The target is the Fe-S cluster assembly iron-binding protein IscA from Clostridiaceae.

Target sequence: MEVKMDQTTYEYVKKKGGKISIDLMIPKGCCGGSMIPNIIFNHPPEKKMFKFHKLTYEDLEIYVDKVMDFRDNMVELKLKKKMLIKDIELPTLQLL

Starting nanobody, numbered sequentially along the chain: QVQLVESGGGLVQPGGSLRLSCAASGFDFGLSLMNWVRQPPGKGLEWVSGIFPVMNKITYADSVEGRFTIIRDNDKKMVYLQMTSLKTEDTAVYYCAREPLTWDEEYYDDLDVEGQGTQVTVSS

Co-folded model of the target and the binder:
């Protein structure tokens, strides 16, 4: 499994501590089958570590839940800025 | 309280089949990602398969894909693992694990592996 990101995304993750964990969640108060990425700027809890891929991008640690599928087995991280809100998007994530 | 009861393990020969069962109670089964995990002799936990509560999305570890099938029954609150073409390296204690998908900061690290597990031994 490979990781891809642009320089802006790299610098943002590095600024947040150089570690990022990615899994899925259903938003609180939202029912009806929606799932969204859950992003934490740290390693996963030790209890869950075994169910995450540990990936490296330069000096970053990227943890991805093994239950997630990505197009071409490649995890792309993309920082999006909308007004004053920053968010990490996963363009290659497949929820089907 | 969360309860997960695994059953259906046993001794089989290579190439054989088994069907594991997991009876679940004490949580919102319809909002949980249900997993099978296993612990081979002398090793740590290894993730096997997951089945999402929505869209019936299913994922497998590469080592079992094409041989194992995970099934969930929301009415009975059951998860099954149909194992075929078993290999000696599949020998392990198998656990059913509940993972809540509703975000709650005090439960982020929840992965409930509460059962005794069920032993699968693949040997000649």
């Amino acid at each position: 499994m490979e990781v891809k990101m642009d320089q802006t995304t790299y610098e943002y993750v590095k600024k947040k501590g150089g570690k990022i964990s990615i899994d899925l969640m259903i938003p609180k108060g939202c029912c009806g089958g929606s799932m969204i990425p859950n992003i934490i700027f740290n390693h996963p809890p030790e209890k869950k570590m075994f169910k995450f891929h540990k990936l490296t991008y330069e000096d970053l640690e990227i943890y991805v839940d093994k239950v997630m599928d990505f197009r071409d087995n490649m995890v792309e991280l993309k920082l999006k800025k909308k007004m004053l809100i920053k968010d990490i998007e996963l363009p290659t994530l497949q929820l089907l | 309280q969360v309860q997960l009861v695994e059953s259906g393990g046993g001794l089989v020969q290579p190439g054989g089949s088994l069907r594991l069962s997991c009876a679940a109670s004490g949580f919102d089964f319809g909002l949980s990602l249900m997993n099978w995990v296993r612990q081979p002799p002398g090793k740590g936990l290894e993730w096997v398969s997951g089945i999402f509560p929505v869209m019936n999305k299913i994922t497998y570890a590469d080592s079992v894909e094409g041989r194992f099938t995970i099934i969930r029954d929301n009415d009975k609150k059951m998860v099954y693992l149909q194992m075929t073409s078993l290999k000696t390296e599949d020998t392990a204690v198998y656990y059913c694990a509940r993972e809540p998908l509703t975000w709650d900061e005090e439960y982020y690290d929840d992965l409930d592996v509460e059962g005794q597990g069920t032993q699968v031994t693949v040997s000649s």

All structures and effects on binding here are computed predictions, not measurements.

The first design makes two substitutions in the binder, L33V and P53S. L33 rests against target V67, while P53 only grazes target I26. The pair is worth a look, because it is predicted to impair binding. The altered binder cannot be placed reliably on the target, so there are no new contacts to interpret. A shorter side chain at 33 or a looser backbone at 53 could be responsible. The starting sequence stays.

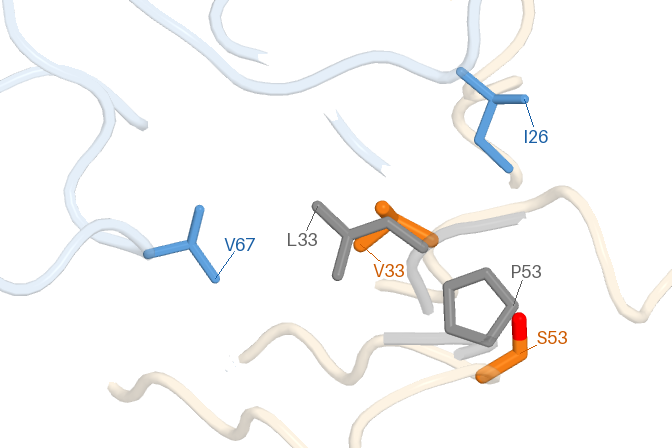
L33V and P53S near target I26 and V67, with old side chains in gray, new ones in orange and target residues in blue. Throughout, dashed lines are the polar contacts of just the one model drawn; the text follows the consensus of the predictions, so the two can differ.

K57T replaces a binder lysine that forms a salt bridge with target D69. The computed binding call is a loss. No dependable structure of the complex emerges, but threonine is short and uncharged, so losing that charge pair is a likely cause. K57 is kept.

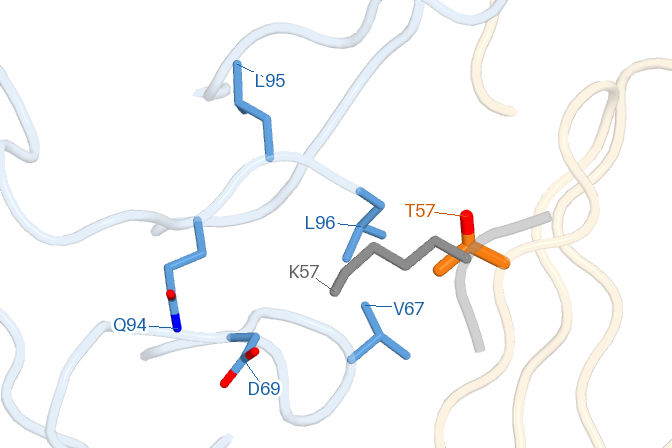
K57T beside target V67, D69, Q94, L95 and L96.

W103R changes a tryptophan in the binder's long CDR3 loop that lies against target M25. Relative to the starting sequence, it is predicted to favor complex formation. The arginine only brushes target M25 and K28, and contacts from binder V54, Y108 and D109 to target G33, K48 and P45, respectively, fall away. The contacts do not explain the gain. W103R is carried forward.

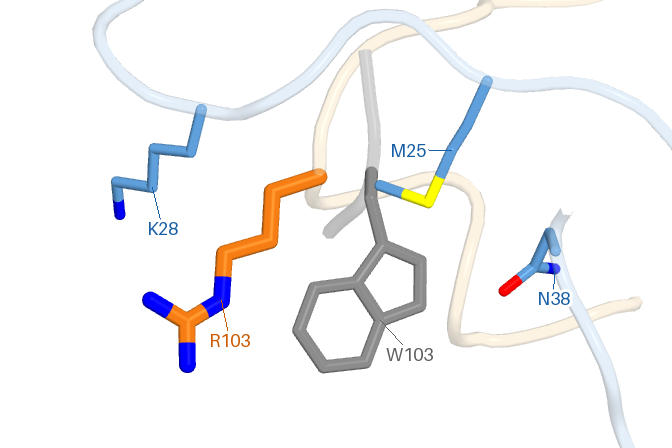
W103R with target M25, K28 and N38.

The next design combines L101H, E106A and L111Y. Binder L101 touches target I26 and pairs with it through a backbone hydrogen bond, while E106 has no steady partner. L111 sits against target K48 and F50, and its backbone bonds to target K47. The combination deserves attention because it is expected to impair binding severely. Its placement on the target is uncertain. Exchanging leucines for more polar rings may disturb the packing, but no single substitution can be blamed, and none is kept.

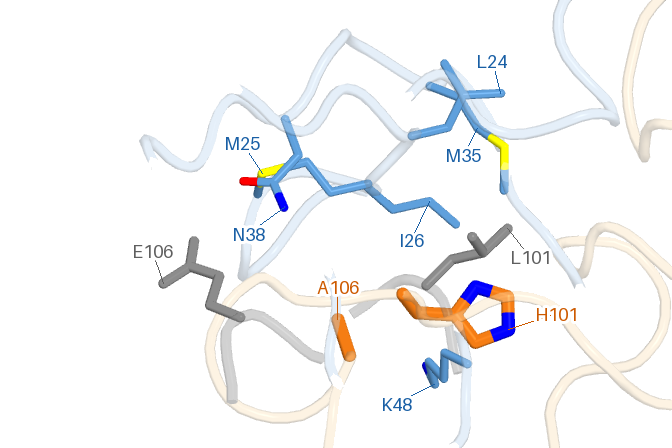
L101H and E106A amid target residues including I26, M35, N38 and K48.

Y108F and D109S alter neighbors in CDR3. In the best design so far, Y108 leans on target P45, which D109 just reaches. The binding prediction for the pair is a gain. F108 settles among target S21, I40, H43, P44, P45 and F52, and S109 hydrogen-bonds to target K48 through both backbone and side chain. Binder T102, E105 and E106 also pick up target K28, M25 and N38, respectively, though E99 stops packing against target K48. Removing a hydroxyl and a charge may let the whole loop seat more closely. Both substitutions go forward and share the credit.

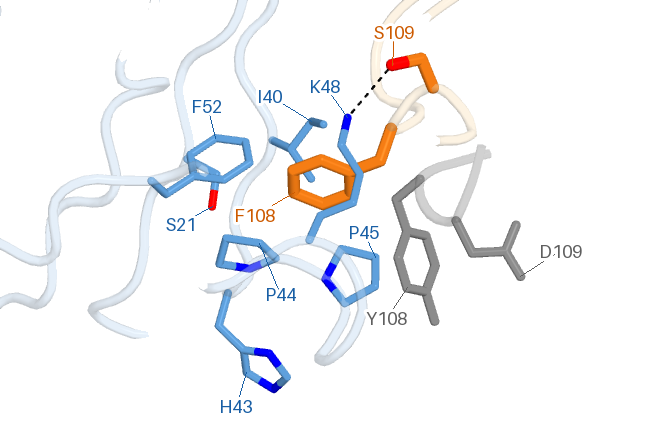
Y108F and D109S with target S21, I40, H43, P44, P45, K48 and F52.

F52L, E106N and Y107T come together. The binder's F52 covers target L24, M35 and V67, and the backbones of E106 and Y107 hydrogen-bond to target N38. Compared with the best design so far, the modelled trio seems to favor complex formation. L52 covers the same hydrophobic patch, the bonds to N38 persist, and N106 adds a hydrogen bond to the backbone of target I39. Binder P53 now meets target M35, and K57 lies along target D69 and Q94, while V54 leaves target M35 and L111 leaves target K48. The new bond or a closer fit around the smaller leucine could account for the gain. All three are adopted.

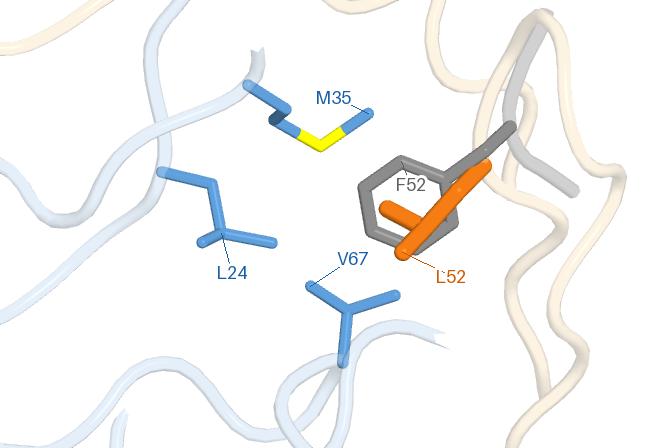
F52L against target L24, M35 and V67.

N106G removes the side chain that bonds to target I39, at a position whose backbone bonds to target N38. It is instructive because predicted binding doesn't move. Glycine keeps the backbone bond and gives up the one to I39, which suggests that the asparagine side chain contributes little. N106 stays in place.

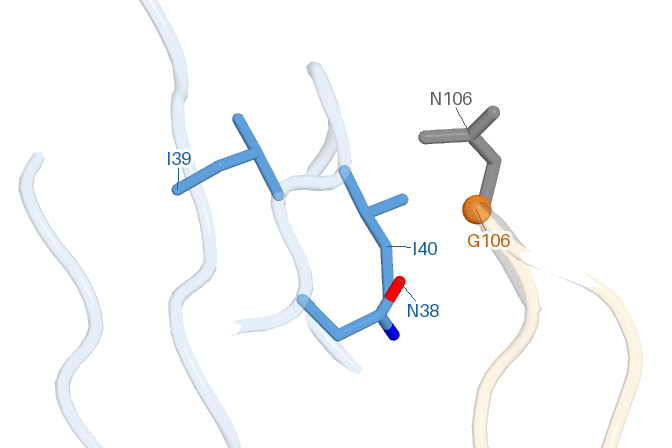
N106G next to target N38, I39 and I40.

L101Y and T102Y put two tyrosines side by side. Binder L101 now nestles against target M25, I26 and M35, with its backbone bonded to I26, and T102 touches target K28. The computational verdict on binding is a loss. Y101 retains the backbone bond, but both rings lie against I26, letting go of M25, M35 and K28. Binder L111 regains target K48. Two bulky neighbors may fit this stretch poorly, and neither is retained.

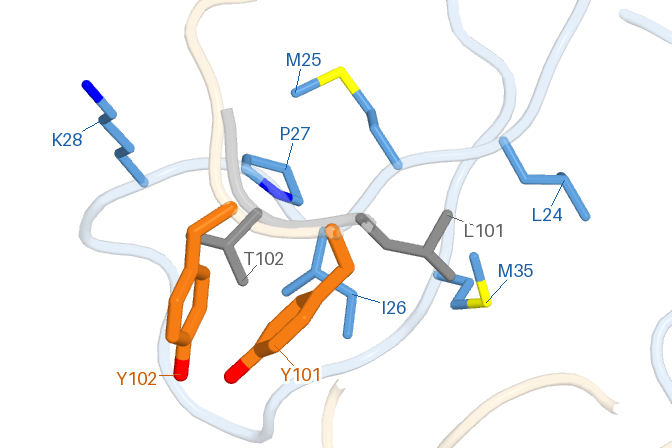
L101Y and T102Y along target L24 through K28 and M35.

L111M swaps a binder leucine that rests on target F50 and K51. In the prediction, it seems to leave complex formation unaffected. Methionine touches the same residues, and binder D112 gains a salt bridge with target K47 to no evident benefit. A hydrophobic side chain of similar size apparently does the same job. The best design so far keeps L111.

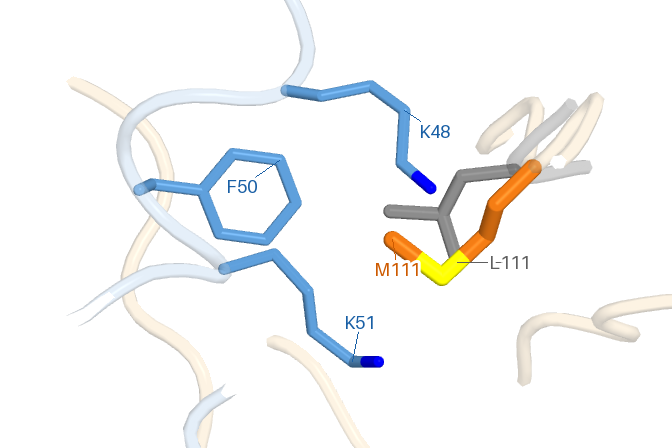
L111M by target K48, F50 and K51.

L101D puts an acid in place of the leucine that contacts target M25, I26 and M35. This one merits a look because binding is predicted to stay about the same. Aspartate only skims I26, and the backbone bond is gone. Binder L52 loses target V67 and T102 loses target K28, while L33 gains target M35. Either the leucine's contacts matter less than they appear to, or the rearrangement compensates. L101D is not carried forward.

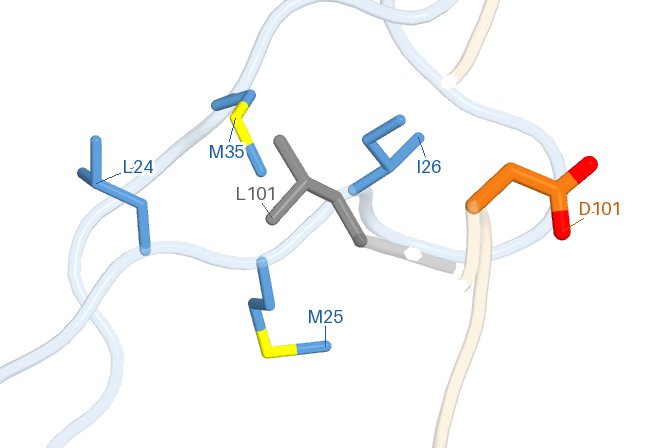
L101D facing target L24, M25, I26 and M35.

Another design joins L52D, L101Y and R103W. Binder L52 sits on target L24, M35 and V67, and L101 on target M25, I26 and M35. By this stage R103 forms a salt bridge with target D23, bonds to the backbone of target L24 and touches M25. The computed call is a large loss of binding. No reliable bound arrangement is found. Burying aspartate in a hydrophobic patch is usually costly, and tryptophan cannot replace a salt bridge, but these possible causes cannot be separated from the effect of the tyrosine. All three are dropped.

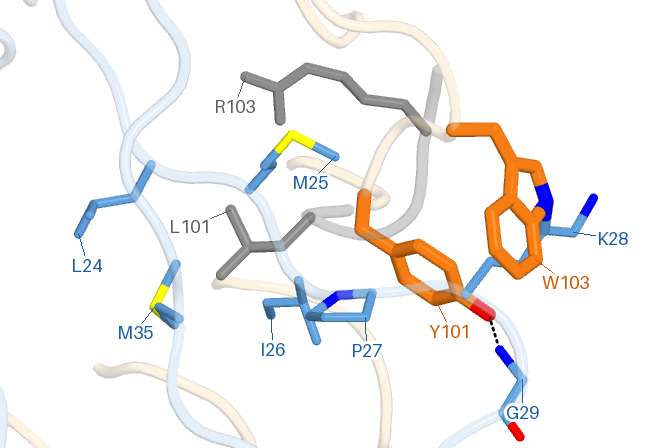
R103W and L101Y alongside target L24 through G29 and M35.

P53E replaces the binder proline that abuts target M35. Against the best design so far, it is predicted to strongly disfavor complex formation. Glutamate finds no lasting partner, binder L52 slips off target L24 and V67, and K57 loses target Q94. New contacts from binder M55, R103 and D104 to target M35, I26 and K28, respectively, do not make up for this. The rigid proline probably shapes the loop that presents L52, and a charge may also be unwelcome beside this nonpolar surface. P53 remains.

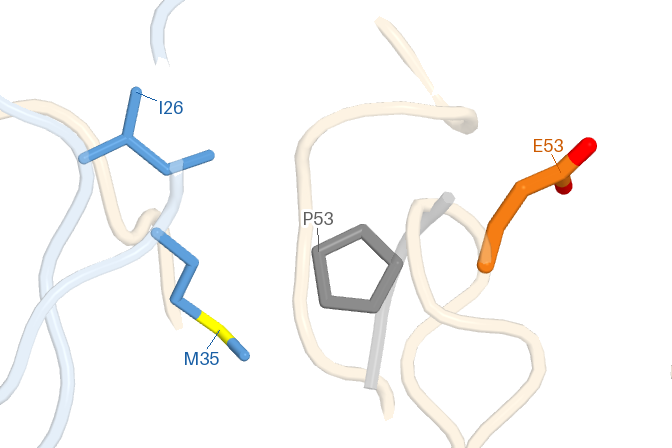
P53E near target I26 and M35.

G50I and L101F enlarge two binder residues. G50 makes only glancing contact with target V67, and L101 lies against target M25, I26 and M35. The pair is worth examining because it sharply weakens modelled binding. I50 reaches V67, and F101 touches only I26, without the backbone bond. Although binder N35 gains a hydrogen bond to target K51, binder L33, L52 and P53 lose target V67, L24 and M35, respectively. Isoleucine may act as a wedge where glycine leaves room, though the phenylalanine could contribute too. Neither is adopted.

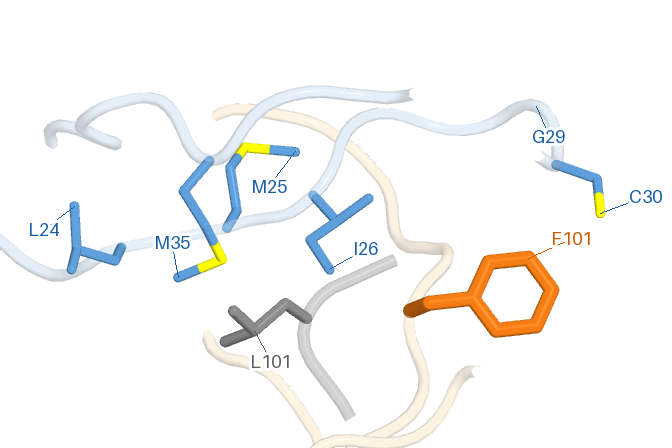
L101F among target L24, M25, I26, G29, C30 and M35.

M55Q, S109R and L111F are tried as a set. Binder M55 touches target L96, S109 hydrogen-bonds to target K48, and L111 rests on target F50 and K51. The binding prediction is a heavy loss. Q55 and F111 keep those partners, and F111 adds K48. R109 forms salt bridges with target D23 and D65, but it also comes close to the positive charges of target K48 and K51. It bonds to the backbone of target L24 as binder R103 loses that bond. Repulsion and competition between the arginines may outweigh the new bridges, although S109R is not tested alone. The set is discarded.

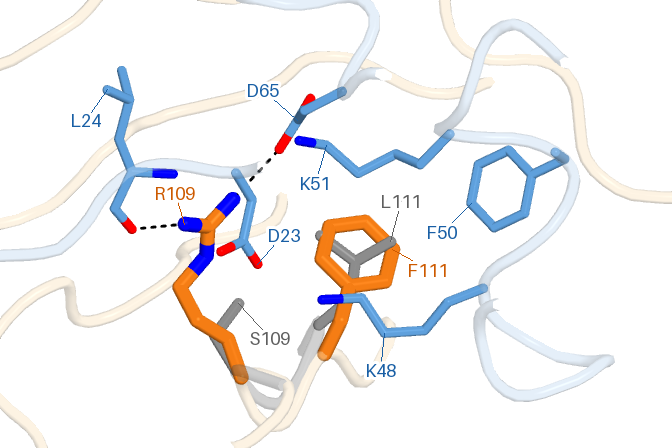
S109R and L111F with target D23, L24, K48, F50, K51 and D65.

D104E lengthens the binder acid that pairs with target K28. Relative to the best design so far, it appears to leave computed complex formation unchanged. Glutamate makes the same salt bridge, presumably because a flexible lysine can accommodate either length. D104 is retained.

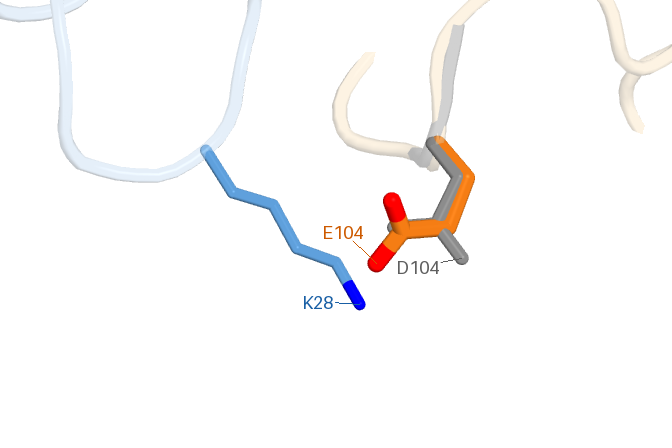
D104E opposite target K28.

L33Y, L101I and E105F make up the next design. Binder L33 touches target V67, L101 contacts target M25, I26 and M35, and E105 lies against M25. The design is informative because it is expected to weaken binding greatly. Y33 keeps V67 and hydrogen-bonds to target D65, I101 preserves the leucine's contacts, and F105 spreads over target M25, P27 and I36. Binder R103 gains a backbone bond with target K28 but approaches the like charge of target K48, and K57 loses target Q94. The contacts do not readily explain so large a drop. None of the three goes forward.

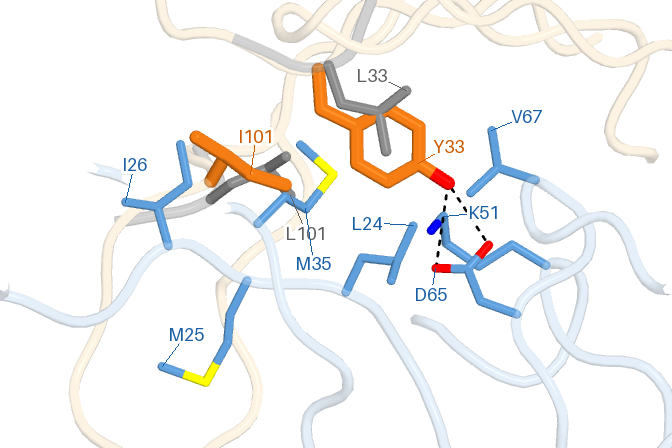
L101I and L33Y with target residues including M25, I26, M35, D65 and V67.

V54L, T102I and F108Y act at separate spots. Binder V54 brushes target G33, T102 touches target K28, and F108 fills the pocket lined by target S21, I40, H43, P44, P45 and F52. The modelled binding call is no change. L54 stays at the fringe, and I102 adds target I26. Y108 hydrogen-bonds to S21 and the backbone of H43 but no longer touches target F52. Binder R103, D104 and L111 also gain contacts. The new hydrogen bonds may merely repay the cost of burying a hydroxyl. The best design so far stands.

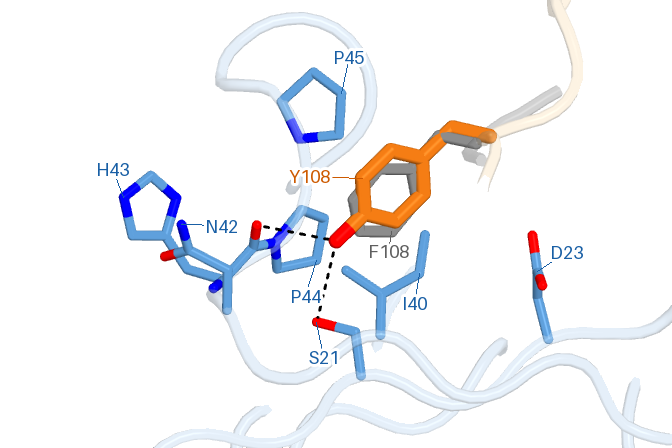
F108Y surrounded by target residues including S21, I40, H43, P44 and P45.

V54L, L101D and F108R are combined. Binder V54 lies just within reach of target G33, L101 meets target M25, I26 and M35, and F108 occupies the pocket around target I40 and P45. Compared with the best design so far, this one is predicted to disfavor complex formation. L54 rests on target G32 and G33, and D101 hardly reaches I26. R108 stays in the pocket, bonding to target S21 and forming a salt bridge with target D23, while binder R103 loses its own bridge to D23. Since L101D is neutral alone and V54L appears in a neutral design, suspicion falls on F108R, though a combined effect is possible. These substitutions are left behind.

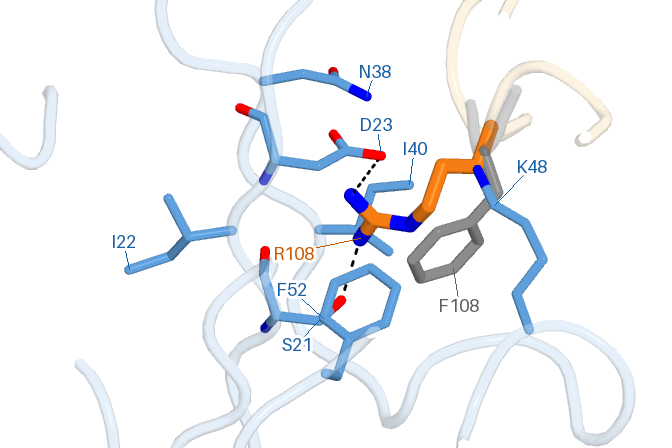
F108R with target residues including S21, D23, I40 and F52.

The best design overall is the sixth, which carries F52L, W103R, E106N, Y107T, Y108F and D109S. It is predicted to bind far better than the starting nanobody, and its interface is modelled with confidence.

Final sequence: QVQLVESGGGLVQPGGSLRLSCAASGFDFGLSLMNWVRQPPGKGLEWVSGILPVMNKITYADSVEGRFTIIRDNDKKMVYLQMTSLKTEDTAVYYCAREPLTRDENTFSDLDVEGQGTQVTVSS

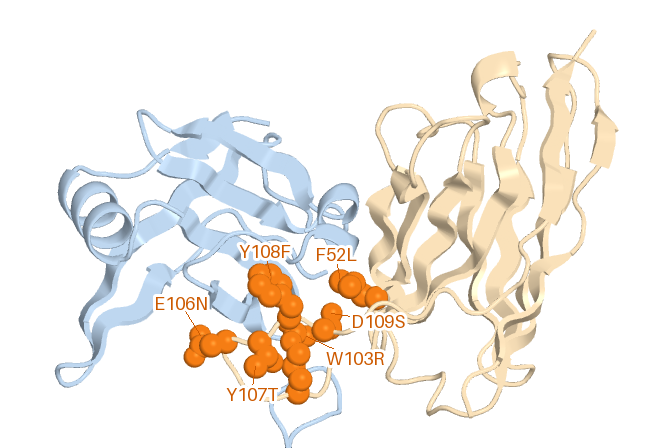
The whole final complex, with the target in pale blue, the binder in pale orange and the side chains that differ from the start as orange spheres.

The predictions favor a binder that fits closely over the target's hydrophobic L24, M35 and V67, using leucines at 33 and 52, proline at 53 and a space-saving glycine at 50. Beside this patch, they favor lysine at 57 to pair with target D69. Binder V37, L45, W47 and L111 gather around target F50, and methionine serves equally well at 111. Binder T59 bonds to the backbone of target V67, and E99 pairs with target K48 and K51, though these two, like 37, 45 and 47, are never varied.

In CDR3, the predictions favor arginine at 103, which ends up paired with target D23, and either acid at 104 for target K28. They favor an aromatic ring at 108 for the pocket around target I40 and P45, together with a small polar serine at 109 for target K48. Positions 106 and 107 hold target N38 through their backbones, and 106 needs no side chain to do so. Position 101 tolerates aspartate as well as leucine, although every design with a ring there fares worse, always alongside other substitutions.

The clearest things to avoid are P53E and K57T, each of which lowers predicted binding on its own. Combined substitutions also cast doubt on bulk at 50, a charge at 52, a different size at 33, and an arginine at 108 or 109 that competes with binder R103. Added contacts alone are a poor guide here, since several designs gain hydrogen bonds or salt bridges and still lose predicted binding.